User: What surface of the YbaB/EbfC family nucleoid-associated protein from Streptosporangiales does this 77-residue minibinder cover?

Target: MDEMRELRARMERLTAAAALMDERVAEWSTREHTGRADEGRITATVDAVGTLRALDIHPLSMRRLDGRALAEAVLTAVRRAEASAEAAKEEMLRGGLEAAGLPHVADLLGDARRAFDERASPRDQPKPPAAGPPPPRAPWTF

Starting binder: SPEEEEKVEVVRQMFEAYARAAGAAIRLAPADRPALVDDFASSFGPFMEEFGRSSSPSARELERQMRAYQESLKRGR

Expert: It covers a largely hydrophobic, helical surface. The binder's first helix follows the target from Glu3 to Trp28 and reaches Lys89 to Leu93, while its second helix meets the target around His104 to Leu109. Every structure and effect on binding here is a prediction model's presumably reasonable guess, not a measurement.

User: Call the best design so far the parent. What happens on mutating its alanine 21 to arginine?

Expert: This mutation is predicted to diminish binding. Ala21 only grazes target Ala18 and Met21, whereas arginine presses against both, plus Ala17 and Leu102, and the binder shifts. A charged group probably fits badly among these nonpolar side chains.

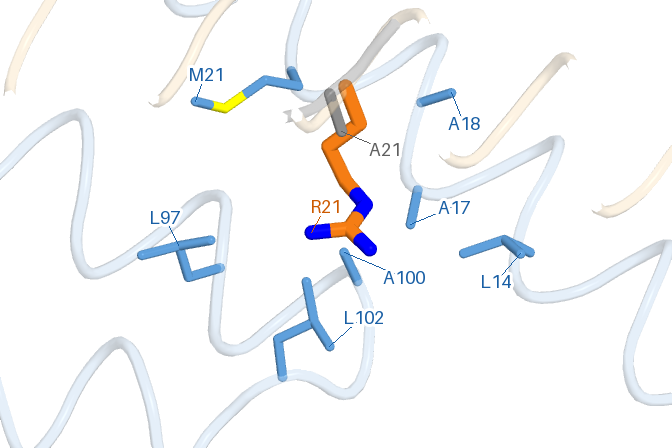
Alanine 21 to arginine, with the old side chain gray, the new one orange, and target residues including Ala18, Met21 and Leu102 blue. Each close-up shows one of several predicted models, with close polar atoms joined by dashes; the text counts only contacts that most of the models share.

User: And alanine 24 to leucine?

Expert: That design is a poorer predicted binder. Ala24 lightly touches target Met21 and Val25; leucine lies against Met21 and Pro133. The binder moves, and its Leu28 loses target Trp28, Met92 and a backbone hydrogen bond to Lys89, suggesting that the added bulk pries it away.

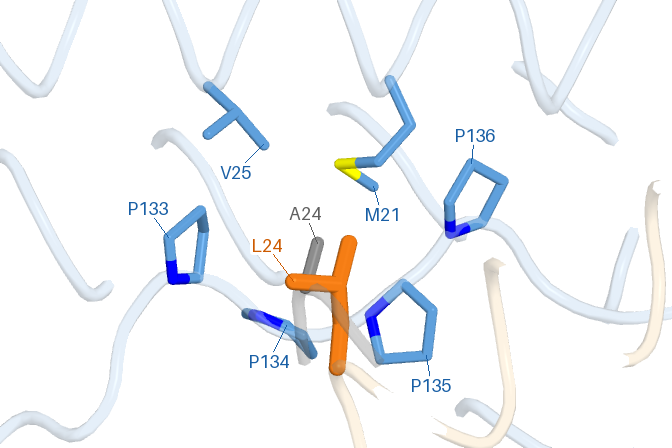
Alanine 24 to leucine, near target Met21, Val25 and Pro133.

User: What about arginine 20 to lysine with alanine 21 to asparagine?

Expert: Together they are predicted to diminish binding. Lys20 keeps arginine's contact with target Ala18 and adds a salt bridge to Asp22. Asn21 leans on target Ala18 but no longer brushes Met21, and in the shifted pose binder Leu28 loses target Met92. A polar amide may suit this nonpolar patch poorly, though neither mutation is tested alone.

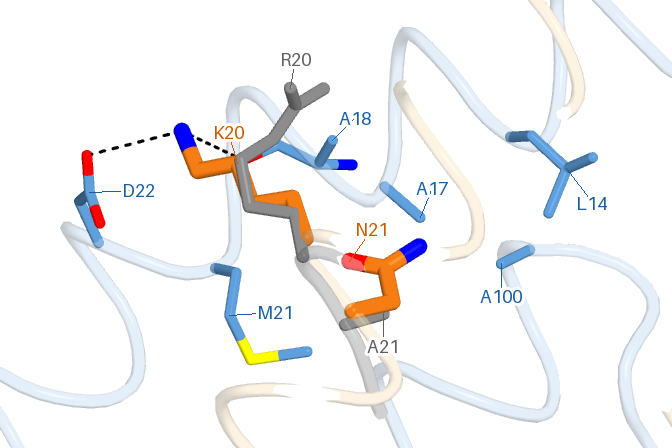
Arginine 20 to lysine and alanine 21 to asparagine, near target Ala18, Met21 and Asp22.

User: How does arginine 77 to tyrosine fare?

Expert: Predicted binding is essentially unchanged. Neither side chain at the binder's tail makes lasting contact with the target. Binder Leu28 loses target Met92, apparently at little cost.

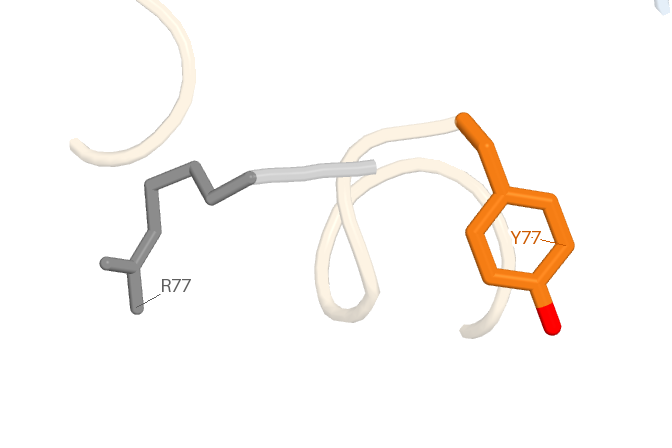
Arginine 77 to tyrosine, with the old binder laid onto the new pose and no target residue close enough to draw.

User: What does glutamate 6 to tryptophan do?

Expert: It is predicted to diminish binding sharply. Glu6 rests against target Met4 and Arg8, forming a salt bridge with the latter. The mutant cannot be placed reliably on the target, so it is only an inference that the large, uncharged ring fits badly here.

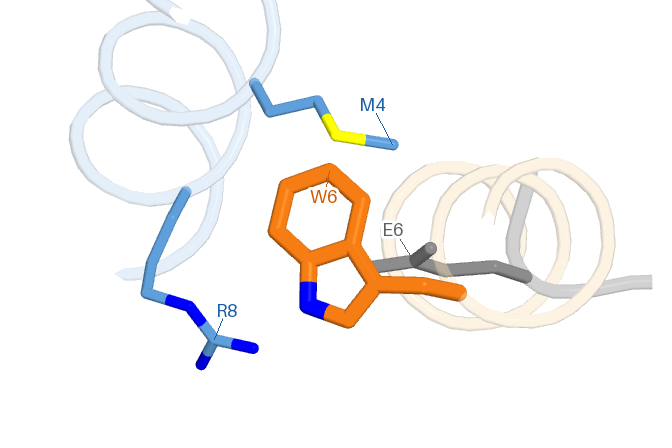
Glutamate 6 to tryptophan, beside target Met4 and Arg8.

User: And tyrosine 18 to phenylalanine?

Expert: The design is level with the parent in predicted binding. Tyr18 skims target Leu14; without the hydroxyl, the ring settles against target Leu102, while binder Leu28 loses target Met92. The hydroxyl seems dispensable.

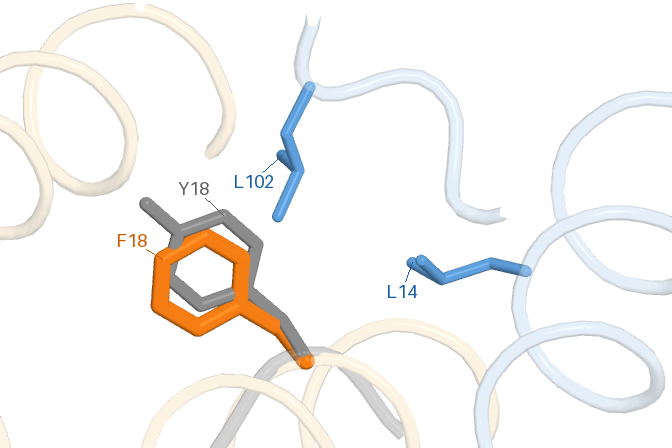
Tyrosine 18 to phenylalanine, near target Leu14 and Leu102.

User: What about methionine 14 to leucine?

Expert: This is a far poorer predicted binder. Met14 nestles among target Leu7, Met11 and Leu14, and the mutant has no trustworthy pose. Both side chains are hydrophobic, but shorter, branched leucine may fail to fill a space that flexible methionine can thread into.

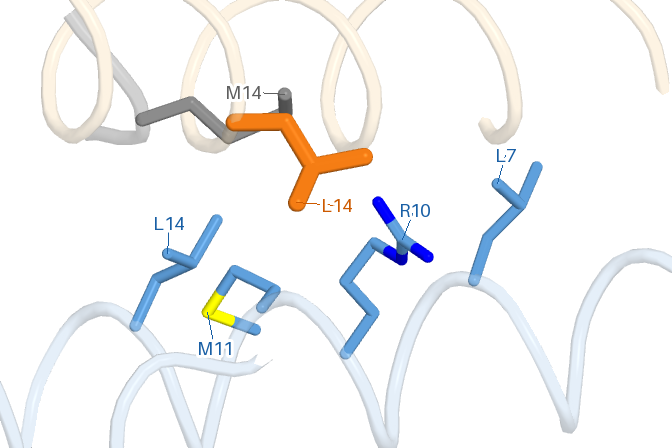
Methionine 14 to leucine, among target Leu7, Arg10, Met11 and Leu14.

User: How about glutamate 6 to aspartate with serine 43 to threonine?

Expert: Predicted binding stays about the same. The shorter Asp6 loses the salt bridge to target Arg8 and only grazes Met4. Thr43 brushes target Arg10, where serine had no stable contact, and a shift brings binder Leu28 against target Lys89. Unless these changes compensate, the salt bridge is not essential, which points to bulk as tryptophan's problem.

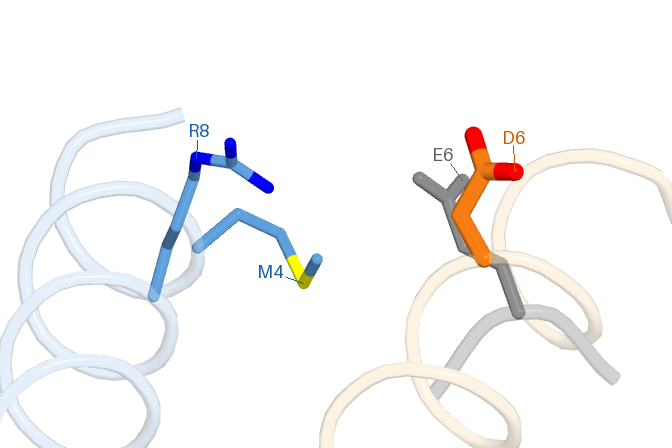
Glutamate 6 to aspartate, beside target Met4 and Arg8.

User: And leucine 28 to glutamine with aspartate 32 to tyrosine?

Expert: The pair makes little difference to predicted binding. Gln28 keeps target Trp28, Leu93 and the backbone hydrogen bond to Lys89, but gives up Val25 and Met92. Asp32 meets only target Leu109, while tyrosine also reaches Leu93 and Leu97. A loss at one position may offset a gain at the other.

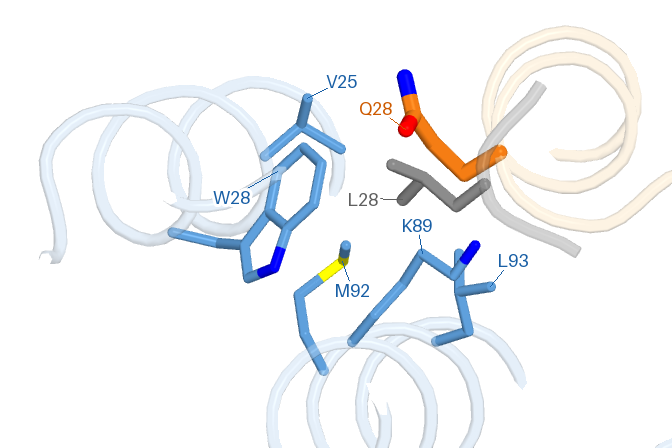
Leucine 28 to glutamine, near target Val25, Trp28, Lys89 and Leu93.

User: What happens with methionine 14 to glutamate and leucine 28 to valine?

Expert: The result is a poorer predicted binder, with a placement too uncertain to read contacts from. Glutamate would put charge where methionine meets target Leu7, Met11 and Leu14, and valine has less reach than leucine toward target Trp28 and Leu93. Either could be responsible.

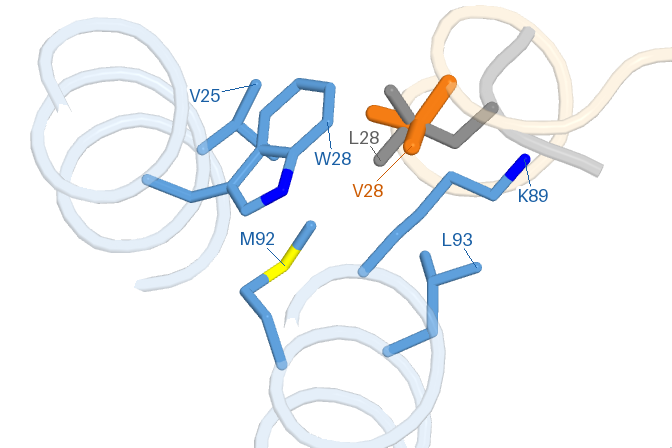
Leucine 28 to valine, near target Val25, Trp28 and Leu93.

User: And leucine 28 to methionine with phenylalanine 47 to asparagine?

Expert: These mutations are predicted to diminish binding greatly, and no dependable pose emerges. Asparagine removes the ring that covers target Leu7 and may also support the binder's fold, while methionine reshapes the side chain facing target Trp28 and Leu93. Their effects cannot be separated.

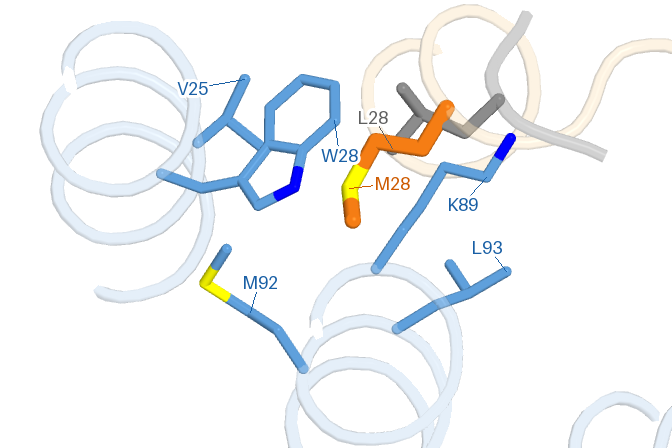
Leucine 28 to methionine, near target Trp28, Met92 and Leu93.

User: What does alanine 17 to glutamate do?

Expert: It makes a much poorer predicted binder. Alanine's methyl group tucks against target Leu14 and Thr15. The mutant's position is unresolved, but glutamate plausibly forces both size and charge into a tight spot.

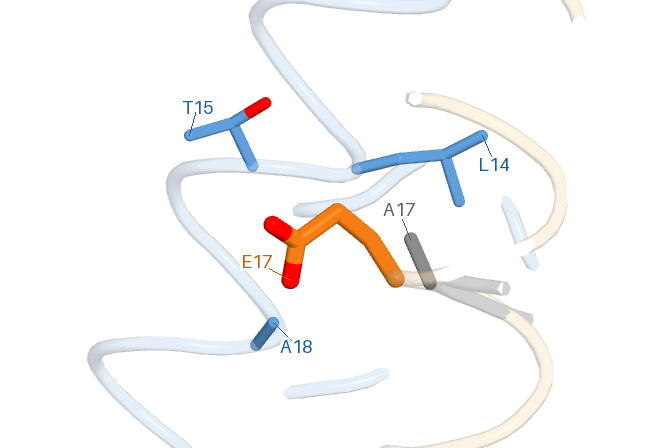
Alanine 17 to glutamate, facing target Leu14, Thr15 and Ala18.

User: And alanine 17 to tyrosine?

Expert: Tyrosine is also predicted to diminish binding severely, with no reliable pose. Since an uncharged replacement fares badly too, lack of room against target Leu14 and Thr15 is the likely shared cause.

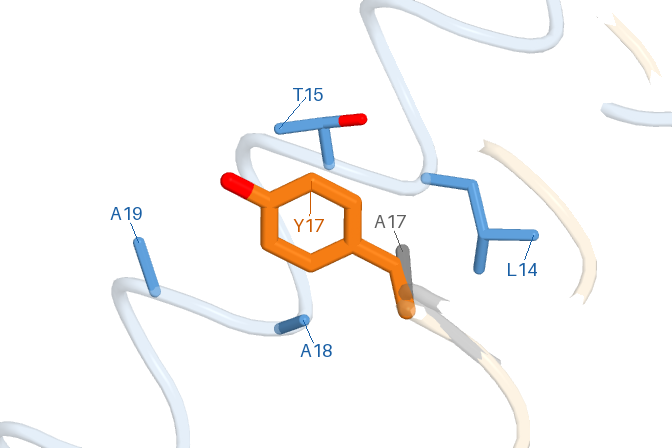
Alanine 17 to tyrosine, laid onto the parent's pose near target Leu14, Thr15, Ala18 and Ala19.

User: How about glutamate 6 to tryptophan with glutamine 13 to isoleucine?

Expert: This design is a far poorer predicted binder. In the parent, Glu6 pairs with target Arg8 and Gln13 lies on target Met11; the new contacts are uncertain. Tryptophan alone already brings a large predicted loss, so this says little about isoleucine.

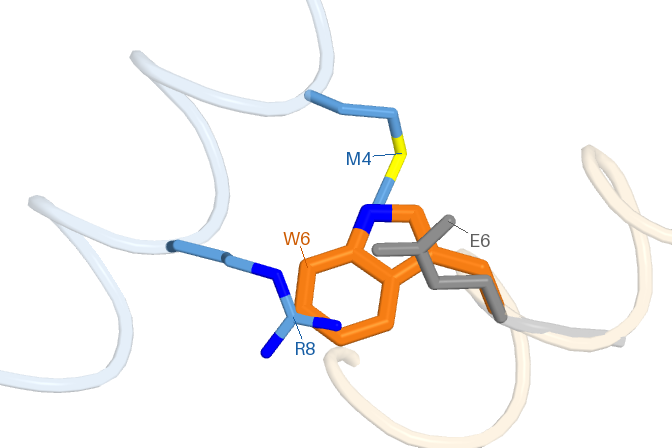
Glutamate 6 to tryptophan, laid onto the parent's pose beside target Met4 and Arg8.

User: What about proline 34 to isoleucine with leucine 36 to phenylalanine?

Expert: The pair is predicted to boost binding, and this design becomes the parent. Leu36 contacts target Val105, whereas phenylalanine spans both Val105 and Leu97. The binder shifts, and its Leu28 loses target Met92. Position 34 has no persistent target contact before or after, but replacing proline may steady the second helix. Broader hydrophobic packing, a sounder helix or both could explain the gain.

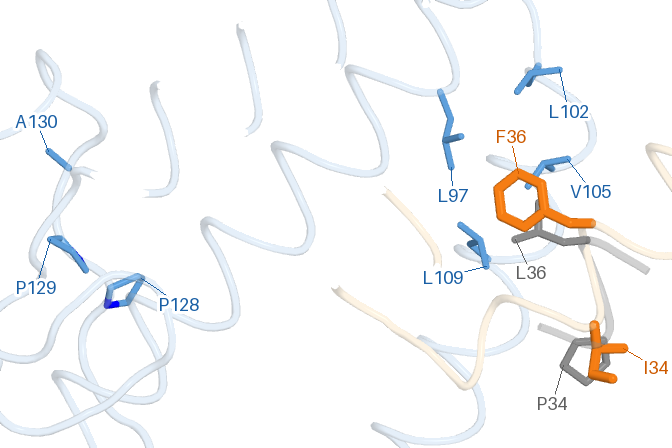
Leucine 36 to phenylalanine and proline 34 to isoleucine, with target Leu97, Leu102, Val105 and Leu109.

User: And alanine 21 to isoleucine?

Expert: That is a better predicted binder, so the mutation is carried forward. In this parent Ala21 rests on target Ala18; isoleucine adds Leu14 and Ala17. As the pose adjusts, binder Met14 loses target Arg10 and binder Tyr18 loses target Leu102. Arginine also added contacts here, so the advantage probably comes from filling the space with a nonpolar side chain.

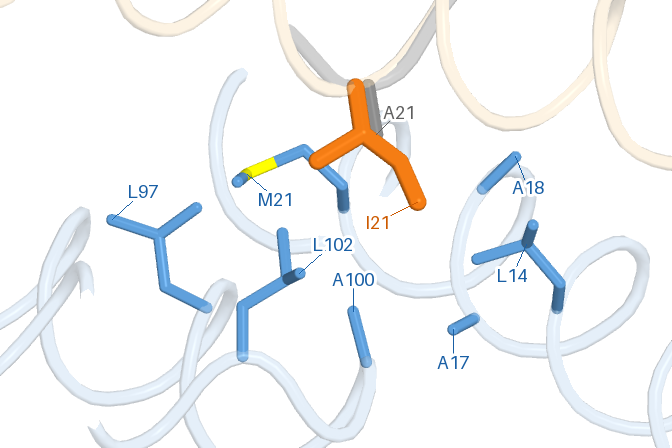
Alanine 21 to isoleucine, near target Leu14, Ala17, Ala18 and Ala100.

User: What does aspartate 32 to leucine do?

Expert: It is predicted to boost binding and is kept. Aspartate touches only target Leu109, while leucine fits against Val105, Leu108 and Leu109. The binder resettles, bringing its Ile21, Ala31 and Ala35 onto target Ala100, Ala112 and Val105, respectively. Leucine likely covers this greasy patch without the cost of stripping water from a carboxylate.

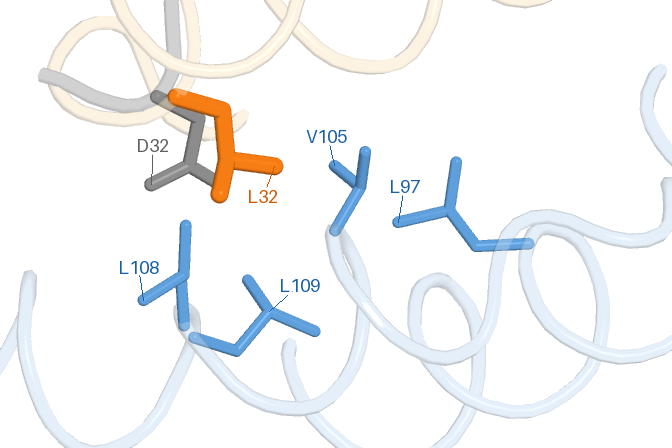
Aspartate 32 to leucine, with the old binder laid onto the new pose near target Val105, Leu108 and Leu109.

User: Which design is best overall?

Expert: The one combining Ile21, Leu32, Ile34 and Phe36. It is a far better predicted binder than the start, with a confidently modelled interface.

Final binder: SPEEEEKVEVVRQMFEAYARIAGAAIRLAPALRIAFVDDFASSFGPFMEEFGRSSSPSARELERQMRAYQESLKRGR

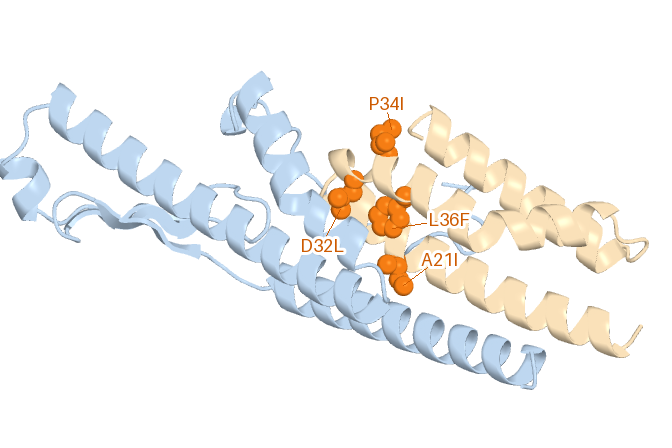
The final complex, with the target pale blue, the binder pale orange and side chains that differ from the start as orange spheres.

User: What does this target want from a binder?

Expert: The predictions favor nonpolar side chains sized to each site. On the binder's first helix, that means Val10 and flexible Met14 against target Leu7 and Met11, small Ala17 against target Leu14, Ile21 by target Ala17 and Ala18, and Leu28 by target Trp28 and Leu93. On the second, Leu32 and Phe36 cover the target's Leu97, Val105, Leu108 and Leu109, and Phe47 meets target Leu7, though Phe36's benefit is seen only alongside Ile34.

Polar contacts border this core: binder Glu6, Lys7, Arg20 and Asp39 pair with target Arg8, Glu3, Asp22 and His104, respectively. The predictions argue against bulk at binder positions 6, 17 and 24, charge at 21 and 32, and replacing Met14, even with something as similar as leucine.